# Antibody mutations against an Azospirillum DUF882 protein

The target is a DUF882 domain-containing protein from Azospirillum, and the binder is an antibody Fv.

Target sequence: MDQPAAAALTRRGIFGLGAAVAVGVCDSRSAAAWEPAPERTLRIYNCLTGESFDGIYWAEGRPVAEAMARIDWVLRDHRSDDCHRIDLALLNRLSEMQEKLDSQHPFEVLSAFRSQETNRRVKGAATGSLHLQGRAVDLRLQGRRAVDLYRCALSFGDGGAGCYAKRNFVHVDTGPTRRWMGA

Starting binder: VH: EVQLVQSGAEVKKPGASVKVSCKASGYTFDFYPMHWVRQAPGQGLEWIGGIMIAIEEAYYRRKFQGRVTMTADTSTSTVYMELSSLRSEDTAVYYCARPDSGTGGGWSRLGYWGQGTLVTVSS VL: DVQVTQSPSSLSASVGDRVTITCRSSQSVLTSDGKNRLSWYLHKPGKAPQLLIYDASTRASGVPDRFSGSGSGTDFTLTISSLQPEDFATYYCLQRQGAQGTFGQGTKVEIK

In silico complex, binder last:
């Protein structure tokens, strides 16, 4: 997984106290090695169905099974109702983006998992689209421009990202690092 | 000011097709879906389907699947609904409607409506 | 297919009356986010429909306080607390299930 720096928040202080009186004084917030956040949250809203998820999907070092199933359902192919397991790395990227954007609004999902039939109907969709694998999402956010979301995705350094400024959405995926501006 | 202005009334023979337009203004056209609802004389409202314009993806009520096509032209901010193989029971007023949403809302919040287009199917 | 039934089909009432209309869906409209995806519309002859209530109980912008919605799951109610002359119309509920939508058959409210 190519995300160590994004999960490494600023280290908290550890002991570094004056020797003269060090005995009784808990001074200064000694630095400790940072731990990954124990819980990861996600807020998503499916624009086509009106369904949403808002909650913890990762806790105690493991995926939360009920949350993962709910996320798979919300991000399913709305045309066929076909479900696919959504890539955990994608969810982690979206969670990181939500924290960085610091918005209370959910990501508004236009498309996530696509069945083969649905993918063939999407203009410009690649035959090997990462949407077919549950590794891509097209999303927007109320109060933010697509370009702001795109820049946020870029800040993590890996994965695919495409900005569709006129249509007001961004594509984010966990495939090879690549960037584009769409129509 | 959100406005949805529909094309004028149409008279069609059975078996023909009709294409109704809905021109949008006053908002970012690609941002919202557009839905279509009809009302036949003496009947209630009936949802036909909708289109998510940003990704050009349409979804239809099952009874219309195969007879209806919804498209959008972003250069003119216009949505089209085409209904083929017309029958007399397709005589109705057809409305376009957009969700009312500060959050991108679901289609069940149809807050903005066109004026309606009467389609009459008669031999 | 989801069936949506309104009751009554019609009613007559006087200005100032409290009016109650029910909507029953054959399947729950509660989504995983805890919201009931049901909306209410007012429709007058020659006019486009008007959204009154969404998410079962939230009034749309500009809708007077006399309109309120309640209910959960399969059973929903629209209440007009003090009927006004401009309130005679046909009222519809709309429910969502996945990508599909279903209107109730309508309730005609006539003012005496």
């Amino acid at each position: 997984m190519d995300q160590p720096a994004a999960a490494a928040l600023t280290r908290r202080g550890i002991f570094g106290l004056g020797a003269a009186v060090a005995v009784g004084v808990c001074d200064s917030r000694s630095a400790a090695a940072w731990e990954p956040a124990p819980e990861r949250t996600l807020r998503i809203y499916n624009c086509l169905t009106g369904e949403s998820f808002d909650g913890i999907y990762w806790a105690e070092g493991r995926p939360v099974a009920e949350a993962m199933a709910r996320i798979d359902w919300v991000l399913r192919d709305h045309r066929s109702d076909d479900c696919h397991r959504i890539d955990l790395a994608l969810l982690n990227r979206l969670s990181e983006m939500q924290e960085k954007l610091d918005s209370q609004h959910p990501f508004e999902v236009l498309s996530a998992f696509r069945s083969q039939e649905t993918n063939r109907r999407v203009k410009g969709a690649a035959t090997g689209s990462l949407h077919l694998q549950g590794r891509a999402v097209d999303l927007r956010l109320q109060g933010r421009r697509a370009v702001d979301l795109y820049r946020c995705a870029l800040s993590f350094g890996d994965g695919g990202a495409g900005c569709y400024a006129k249509r007001n959405f961004v594509h984010v995926d966990t495939g090879p690092t690549r960037r584009w501006m769409g129509a | 000011e959100v406005q949805l202005v529909q094309s004028g009334a149409e008279v069609k023979k059975p078996g023909a097709s009709v294409k109704v337009s809905c021109k949008a203004s006053g908002y970012t056209f690609d941002f919202y879906p557009m839905h279509w609802v009809r009302q036949a004389p003496g009947q209630g409202l009936e949802w036909i389907g909708g289109i998510m314009i940003a990704i050009e993806e349409a979804y239809y009520r099952r009874k219309f699947q195969g007879r209806v096509t919804m498209t959008a032209d972003t250069s003119t901010s216009t949505v089209y609904m085409e209904l083929s193989s017309l029958r007399s029971e397709d005589t109705a007023v057809y409305y376009c409607a957009r969700p009312d949403s500060g959050t991108g809302g679901g289609w069940s919040r149809l807050g903005y409506w066109g004026q309606g287009t009467l389609v009459t199917v008669s031999s | 297919d989801v069936q949506v039934t309104q009751s009554p089909s019609s009613l007559s009432a006087s200005v100032g009356d409290r009016v109650t209309i029910t909507c029953r869906s054959s399947q729950s409209v509660l989504t995983s986010d805890g919201k009931n995806r049901l909306s209410w519309y007012l429709h007058k002859p020659g006019k486009a429909p008007q959204l009154l209530i969404y998410d079962a109980s939230t009034r749309a912008s500009g809708v007077p306080d006399r309109f309120s919605g309640s209910g959960s799951g399969t059973d929903f109610t629209l209440t007009i607390s003090s009927l006004q002359p401009e309130d005679f119309a046909t009222y519809y509920c709309l429910q969502r299930q996945g990508a599909q939508g279903t209107f109730g058959q309508g309730t005609k409210v006539e003012i005496k």

The site includes a loop bearing C47 and L48, strands bearing L110, R140 and F169, and polar residues such as H78, K123 and R167. Target residues have no prefix, while H: and L: mark the binder's heavy and light chains, each numbered sequentially. All structures and outcomes here are computed, and none has been measured experimentally. Each design is compared with the parent sequence, the best one so far.

## Heavy and light loops around L48

Q: Is the H:M52F plus L:R37Q design predicted to bind better than the parent sequence?

A: No, far worse. In the parent, H:M52 rests against C47 and L48, and L:R37 hydrogen-bonds to the G50 backbone. The mutant cannot be placed reliably on the target, so contacts cannot show which mutation is responsible.

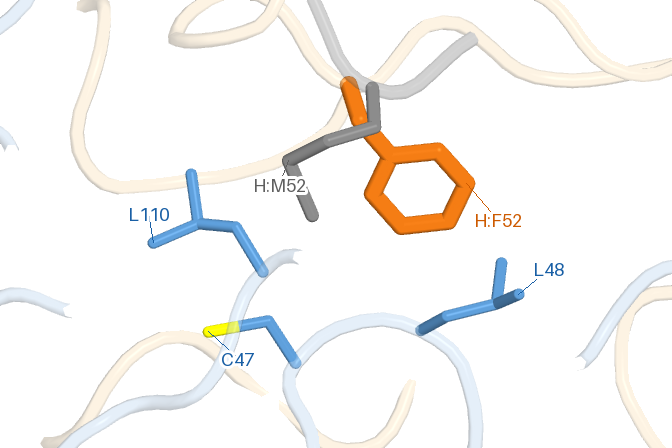
H:M52F near C47, L48 and L110, with the old side chain gray, the new one orange and target residues blue. Each close-up shows one of several predicted models, with close polar atoms joined by dashes; the text goes by what most predictions agree on, which may be fewer bonds.

Q: Gain, loss or no change from H:P33F with H:T103L?

A: A predicted gain, and both are carried forward. H:P33 has no steady contact, whereas H:F33 takes over C47 and L48 from H:M52. Position H:103 shifts from Q142 to R140, and L:S32 gains a hydrogen bond to R70. An aromatic ring plausibly suits the nonpolar loop residues, but neither mutation can be credited alone.

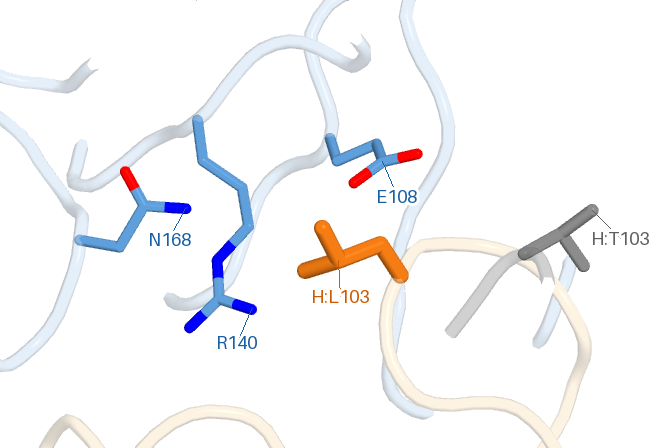
H:T103L near E108, R140 and N168, with the old binder laid onto the new pose.

Q: Is L:G98S expected to increase affinity?

A: No, a large decrease is expected. The CDR-L3 glycine grazes L48, T49 and R76, and with serine no dependable binding arrangement emerges. The loop may need glycine's small size or backbone freedom.

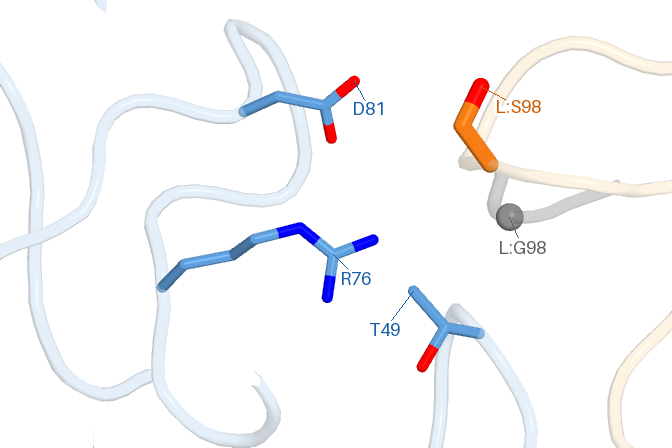
L:G98S near T49, R76 and D81.

Q: Is the L:D33Y design predicted to bind more strongly?

A: No, it is predicted to bind far more weakly. The CDR-L1 aspartate only brushes Y45, G50 and S52, and the mutant's placement is uncertain. A bulky ring may not fit here.

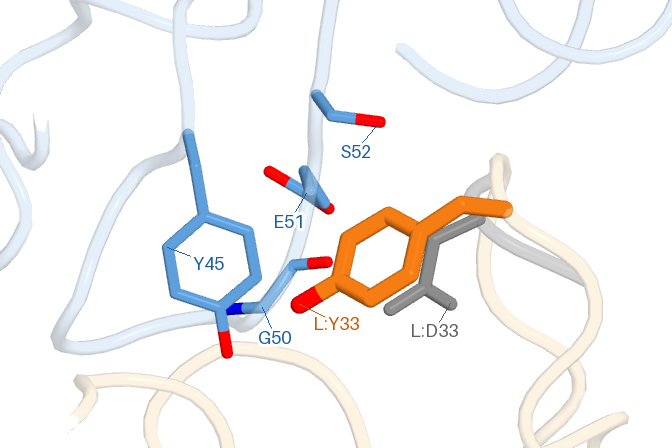
L:D33Y near Y45, G50, E51 and S52, with the variant laid onto the earlier design's pose.

Q: Suppose H:L103R were present. Would binding suffer?

A: No, it is modelled as about equal, and the parent stays. Leucine lies against R140, while arginine only skims E108, R140, G143 and N168. H:M52 also trades L110 for L48. The leucine's contact with R140 therefore seems dispensable.

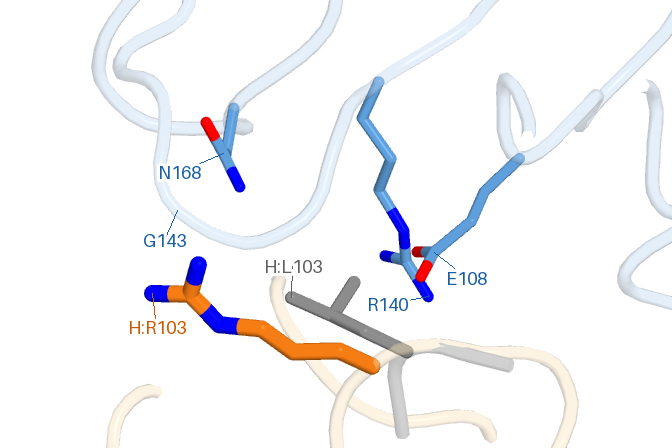
H:L103R near E108, R140, G143 and N168.

## Around L110, L48 and H78

Q: Does H:I55Y make a better binder than the parent sequence?

A: No, the prediction is a poorer one. The CDR-H2 isoleucine sits against L110 and F169. Tyrosine keeps both, reaches S111 and D138, and hydrogen-bonds to R114 and D138. However, H:D30 loses R167, H:E57 stops packing against H78, and L:S32 loses R70. Accommodating the ring may cost more elsewhere than it earns locally.

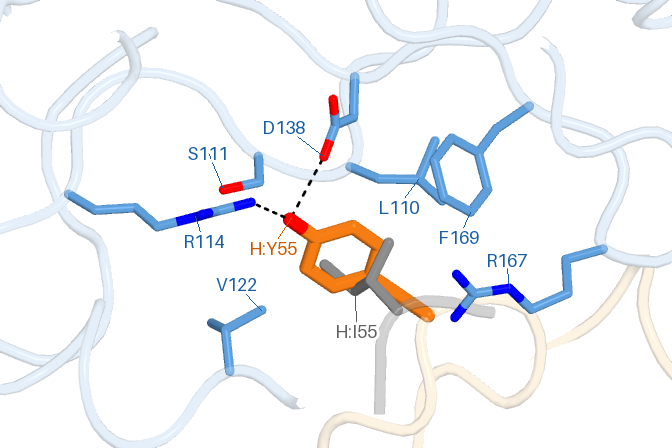
H:I55Y among L110, S111, R114, D138 and F169.

Q: Does L:A99P bring a gain, a loss or no change?

A: A predicted loss. Alanine and proline both contact L48, although H:E57 loses its packing against H78. The local contacts explain little; proline may constrain CDR-L3 unfavorably.

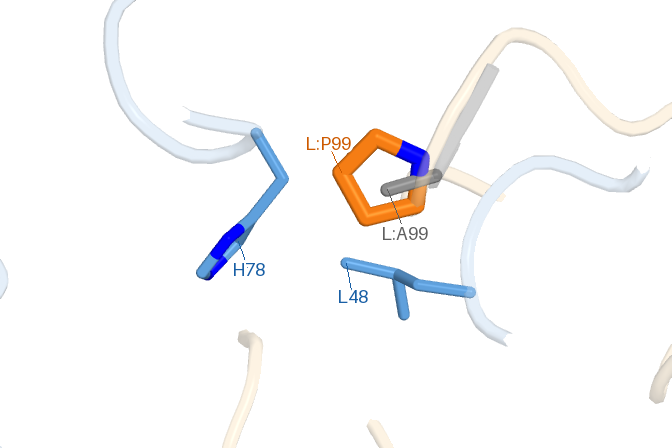
L:A99P near L48 and H78.

Q: Should H:Y59G raise the computed affinity?

A: No, a large drop is expected. Tyrosine covers L48, whereas glycine merely grazes H78, and H:W107 loses L48 too. H:M52 gains contact with L48, and backbone hydrogen bonds form to R140 and H78, but these apparently cannot replace the aromatic cover.

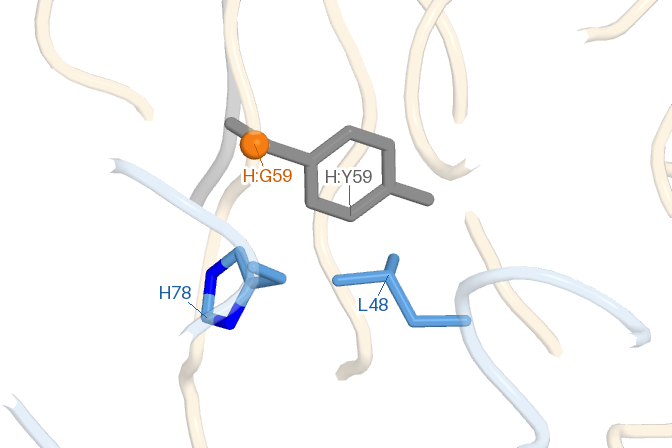
H:Y59G near L48 and H78.

Q: Is H:I55F with L:R37L predicted to bind more strongly?

A: No, predicted binding is weaker. Phenylalanine adds S111 and D138 to isoleucine's contacts, and L:L37 settles against G50, which arginine only brushes. Contacts form with H78, E51 and S52, but H:E57 packing and light-chain hydrogen bonds to R70 and T49 disappear. The result echoes H:I55Y, though either mutation could be responsible.

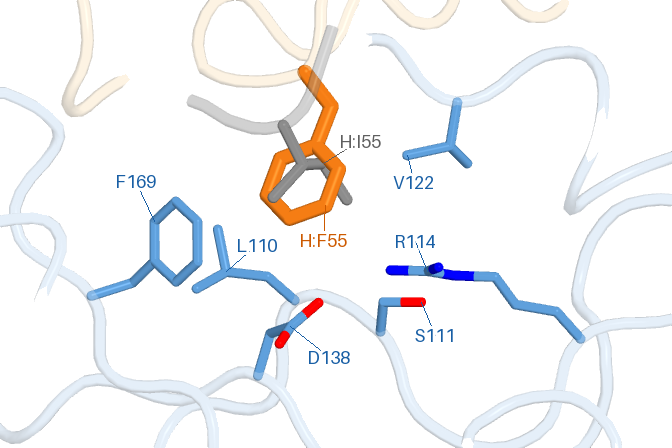
H:I55F among L110, S111, D138 and F169.

Q: With H:E57L in place, would this become a poorer binder?

A: No, it is predicted to be far better, and the mutation is carried forward. Glutamate both packs against and hydrogen-bonds to H78; leucine keeps only the packing. Framework residue H:R62 gains a salt bridge to D81, while backbone hydrogen bonds involving R79 and T49 are lost. Leucine may avoid the cost of partly burying a charge, and the new bridge may help.

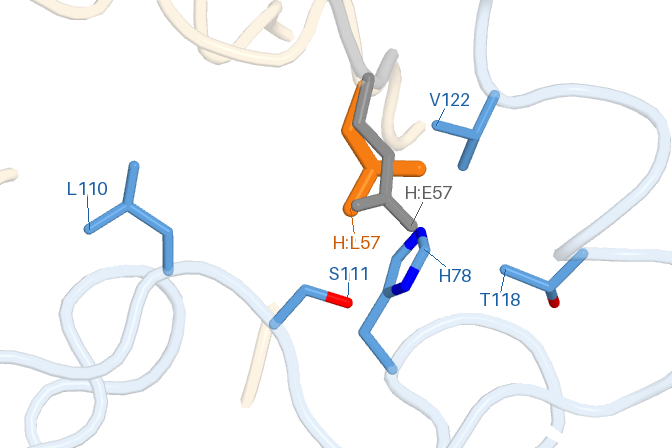
H:E57L near H78, L110, T118 and V122.

## Around R140, R167 and K123

Q: Is the H:G102E design a better binder than the parent sequence?

A: Yes, it is predicted to be better and becomes the parent. Glycine has no lasting target contact, whereas glutamate forms a salt bridge from CDR-H3 to R140, the likely source of the gain. H:L103 leaves R140 and now lies against C47 and L110, while H:F31 picks up R167.

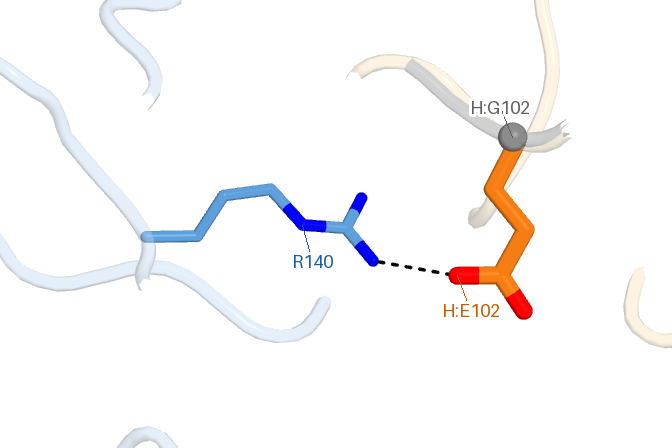
H:G102E beside R140.

Q: Gain, loss or no change from H:A54N?

A: A computed loss. Asparagine keeps alanine's backbone hydrogen bond to R167 and adds further bonding and packing there. Yet H:D30 loses R167 and H:L103 loses L110, suggesting that the larger side chain unsettles neighboring loops.

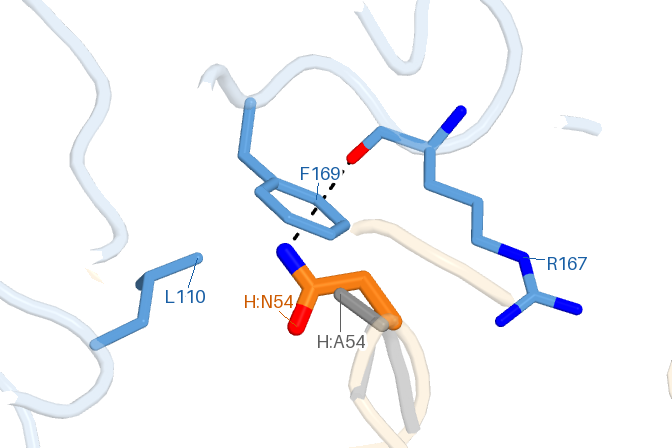
H:A54N near L110, R167 and F169.

Q: Are H:M52N and H:L103T together expected to increase affinity?

A: No, a large decrease is expected. Methionine packs against L110, which asparagine hardly reaches, and threonine meets E108 in place of leucine's C47 and L110. H:I55 loses L110, H:L57 loses H78, and the H:E102 salt bridge breaks. Smaller polar residues probably undo a shared nonpolar cluster, though their effects cannot be separated.

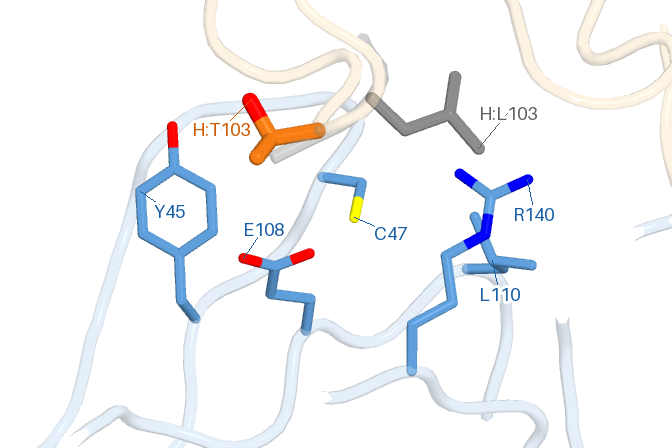
H:L103T near C47, E108, L110 and R140.

Q: Is H:E56I with L:R37N predicted to bind more strongly?

A: No, predicted binding is comparable, so the parent stays. Isoleucine gives up glutamate's salt bridge to K123 and only skims R121. Asparagine drops arginine's faint contacts with Y45 and G50, while the H:G106 backbone gains a hydrogen bond to Y45. The K123 bridge may be worth little, or its loss may be offset.

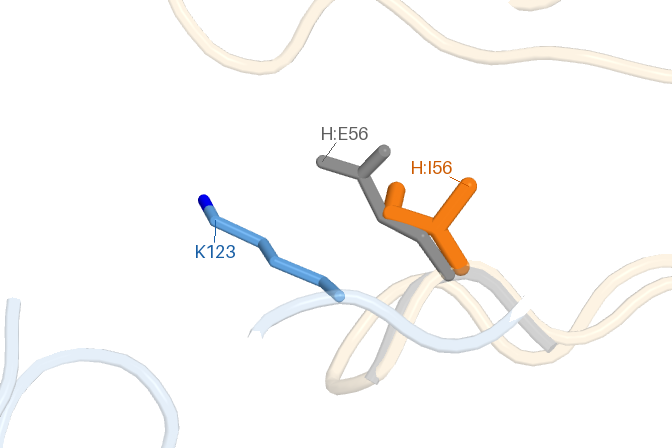
H:E56I beside K123.

Q: Suppose H:A58Q were present. Would binding be poorer?

A: No, it is modelled as about the same, and alanine stays. Alanine grazes H78 and glutamine grazes R121, so neither side chain seems to contribute much.

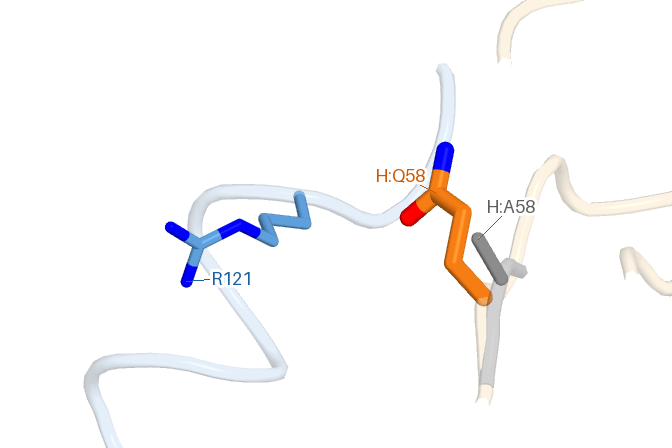
H:A58Q beside R121.

Q: Do H:L103V and L:R37L improve on the parent sequence?

A: No, they give a poorer predicted binder. Valine contacts E108 instead of C47 and L110, and position L:37 swaps faint contacts with Y45 and G50 for a faint one with T49. Backbone hydrogen bonds appear, but H:I55 loses L110, H:F31 loses R167, and L:S32 loses a hydrogen bond to S52. Valine may be too short, although L:R37L could also contribute.

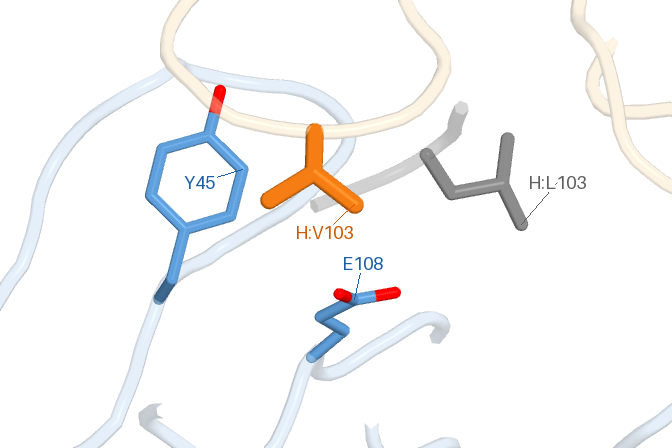
H:L103V near Y45 and E108, with the old binder laid onto the new pose.

## The whole interface

The best design carries H:P33F, H:E57L, H:G102E and H:T103L. It is predicted to bind far better than the start, with a confidently modelled interface.

Final binder: VH: EVQLVQSGAEVKKPGASVKVSCKASGYTFDFYFMHWVRQAPGQGLEWIGGIMIAIELAYYRRKFQGRVTMTADTSTSTVYMELSSLRSEDTAVYYCARPDSELGGGWSRLGYWGQGTLVTVSS VL: DVQVTQSPSSLSASVGDRVTITCRSSQSVLTSDGKNRLSWYLHKPGKAPQLLIYDASTRASGVPDRFSGSGSGTDFTLTISSLQPEDFATYYCLQRQGAQGTFGQGTKVEIK

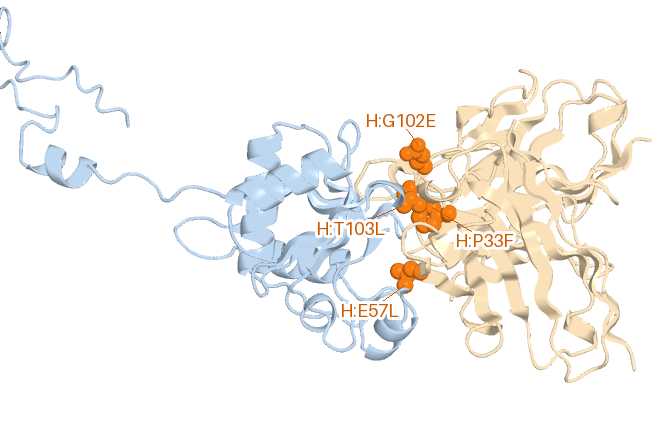
The final complex, with the target pale blue, the binder pale orange and side chains that differ from the start as orange spheres.

The predictions favor nonpolar cover over C47, L48, L110 and F169. Aromatic H:F33, H:Y59 and H:W107 surround L48, with the most direct evidence for H:Y59. Nonaromatic H:M52, H:I55 and H:L103 gather on L110, though the value of H:M52 and H:L103 there is inferred from paired mutations. Leucine at H:57 suits H78 much better than glutamate does, while an acidic side chain at H:102 complements R140. Positions H:56 and H:58 appear more tolerant.

The predictions also favor keeping H:A54, L:G98 and L:A99 small, and they disfavor aromatic rings at H:55 or L:33 and shorter side chains around L110. Extra local contacts are no guarantee of stronger predicted binding, especially when contacts elsewhere are lost in exchange.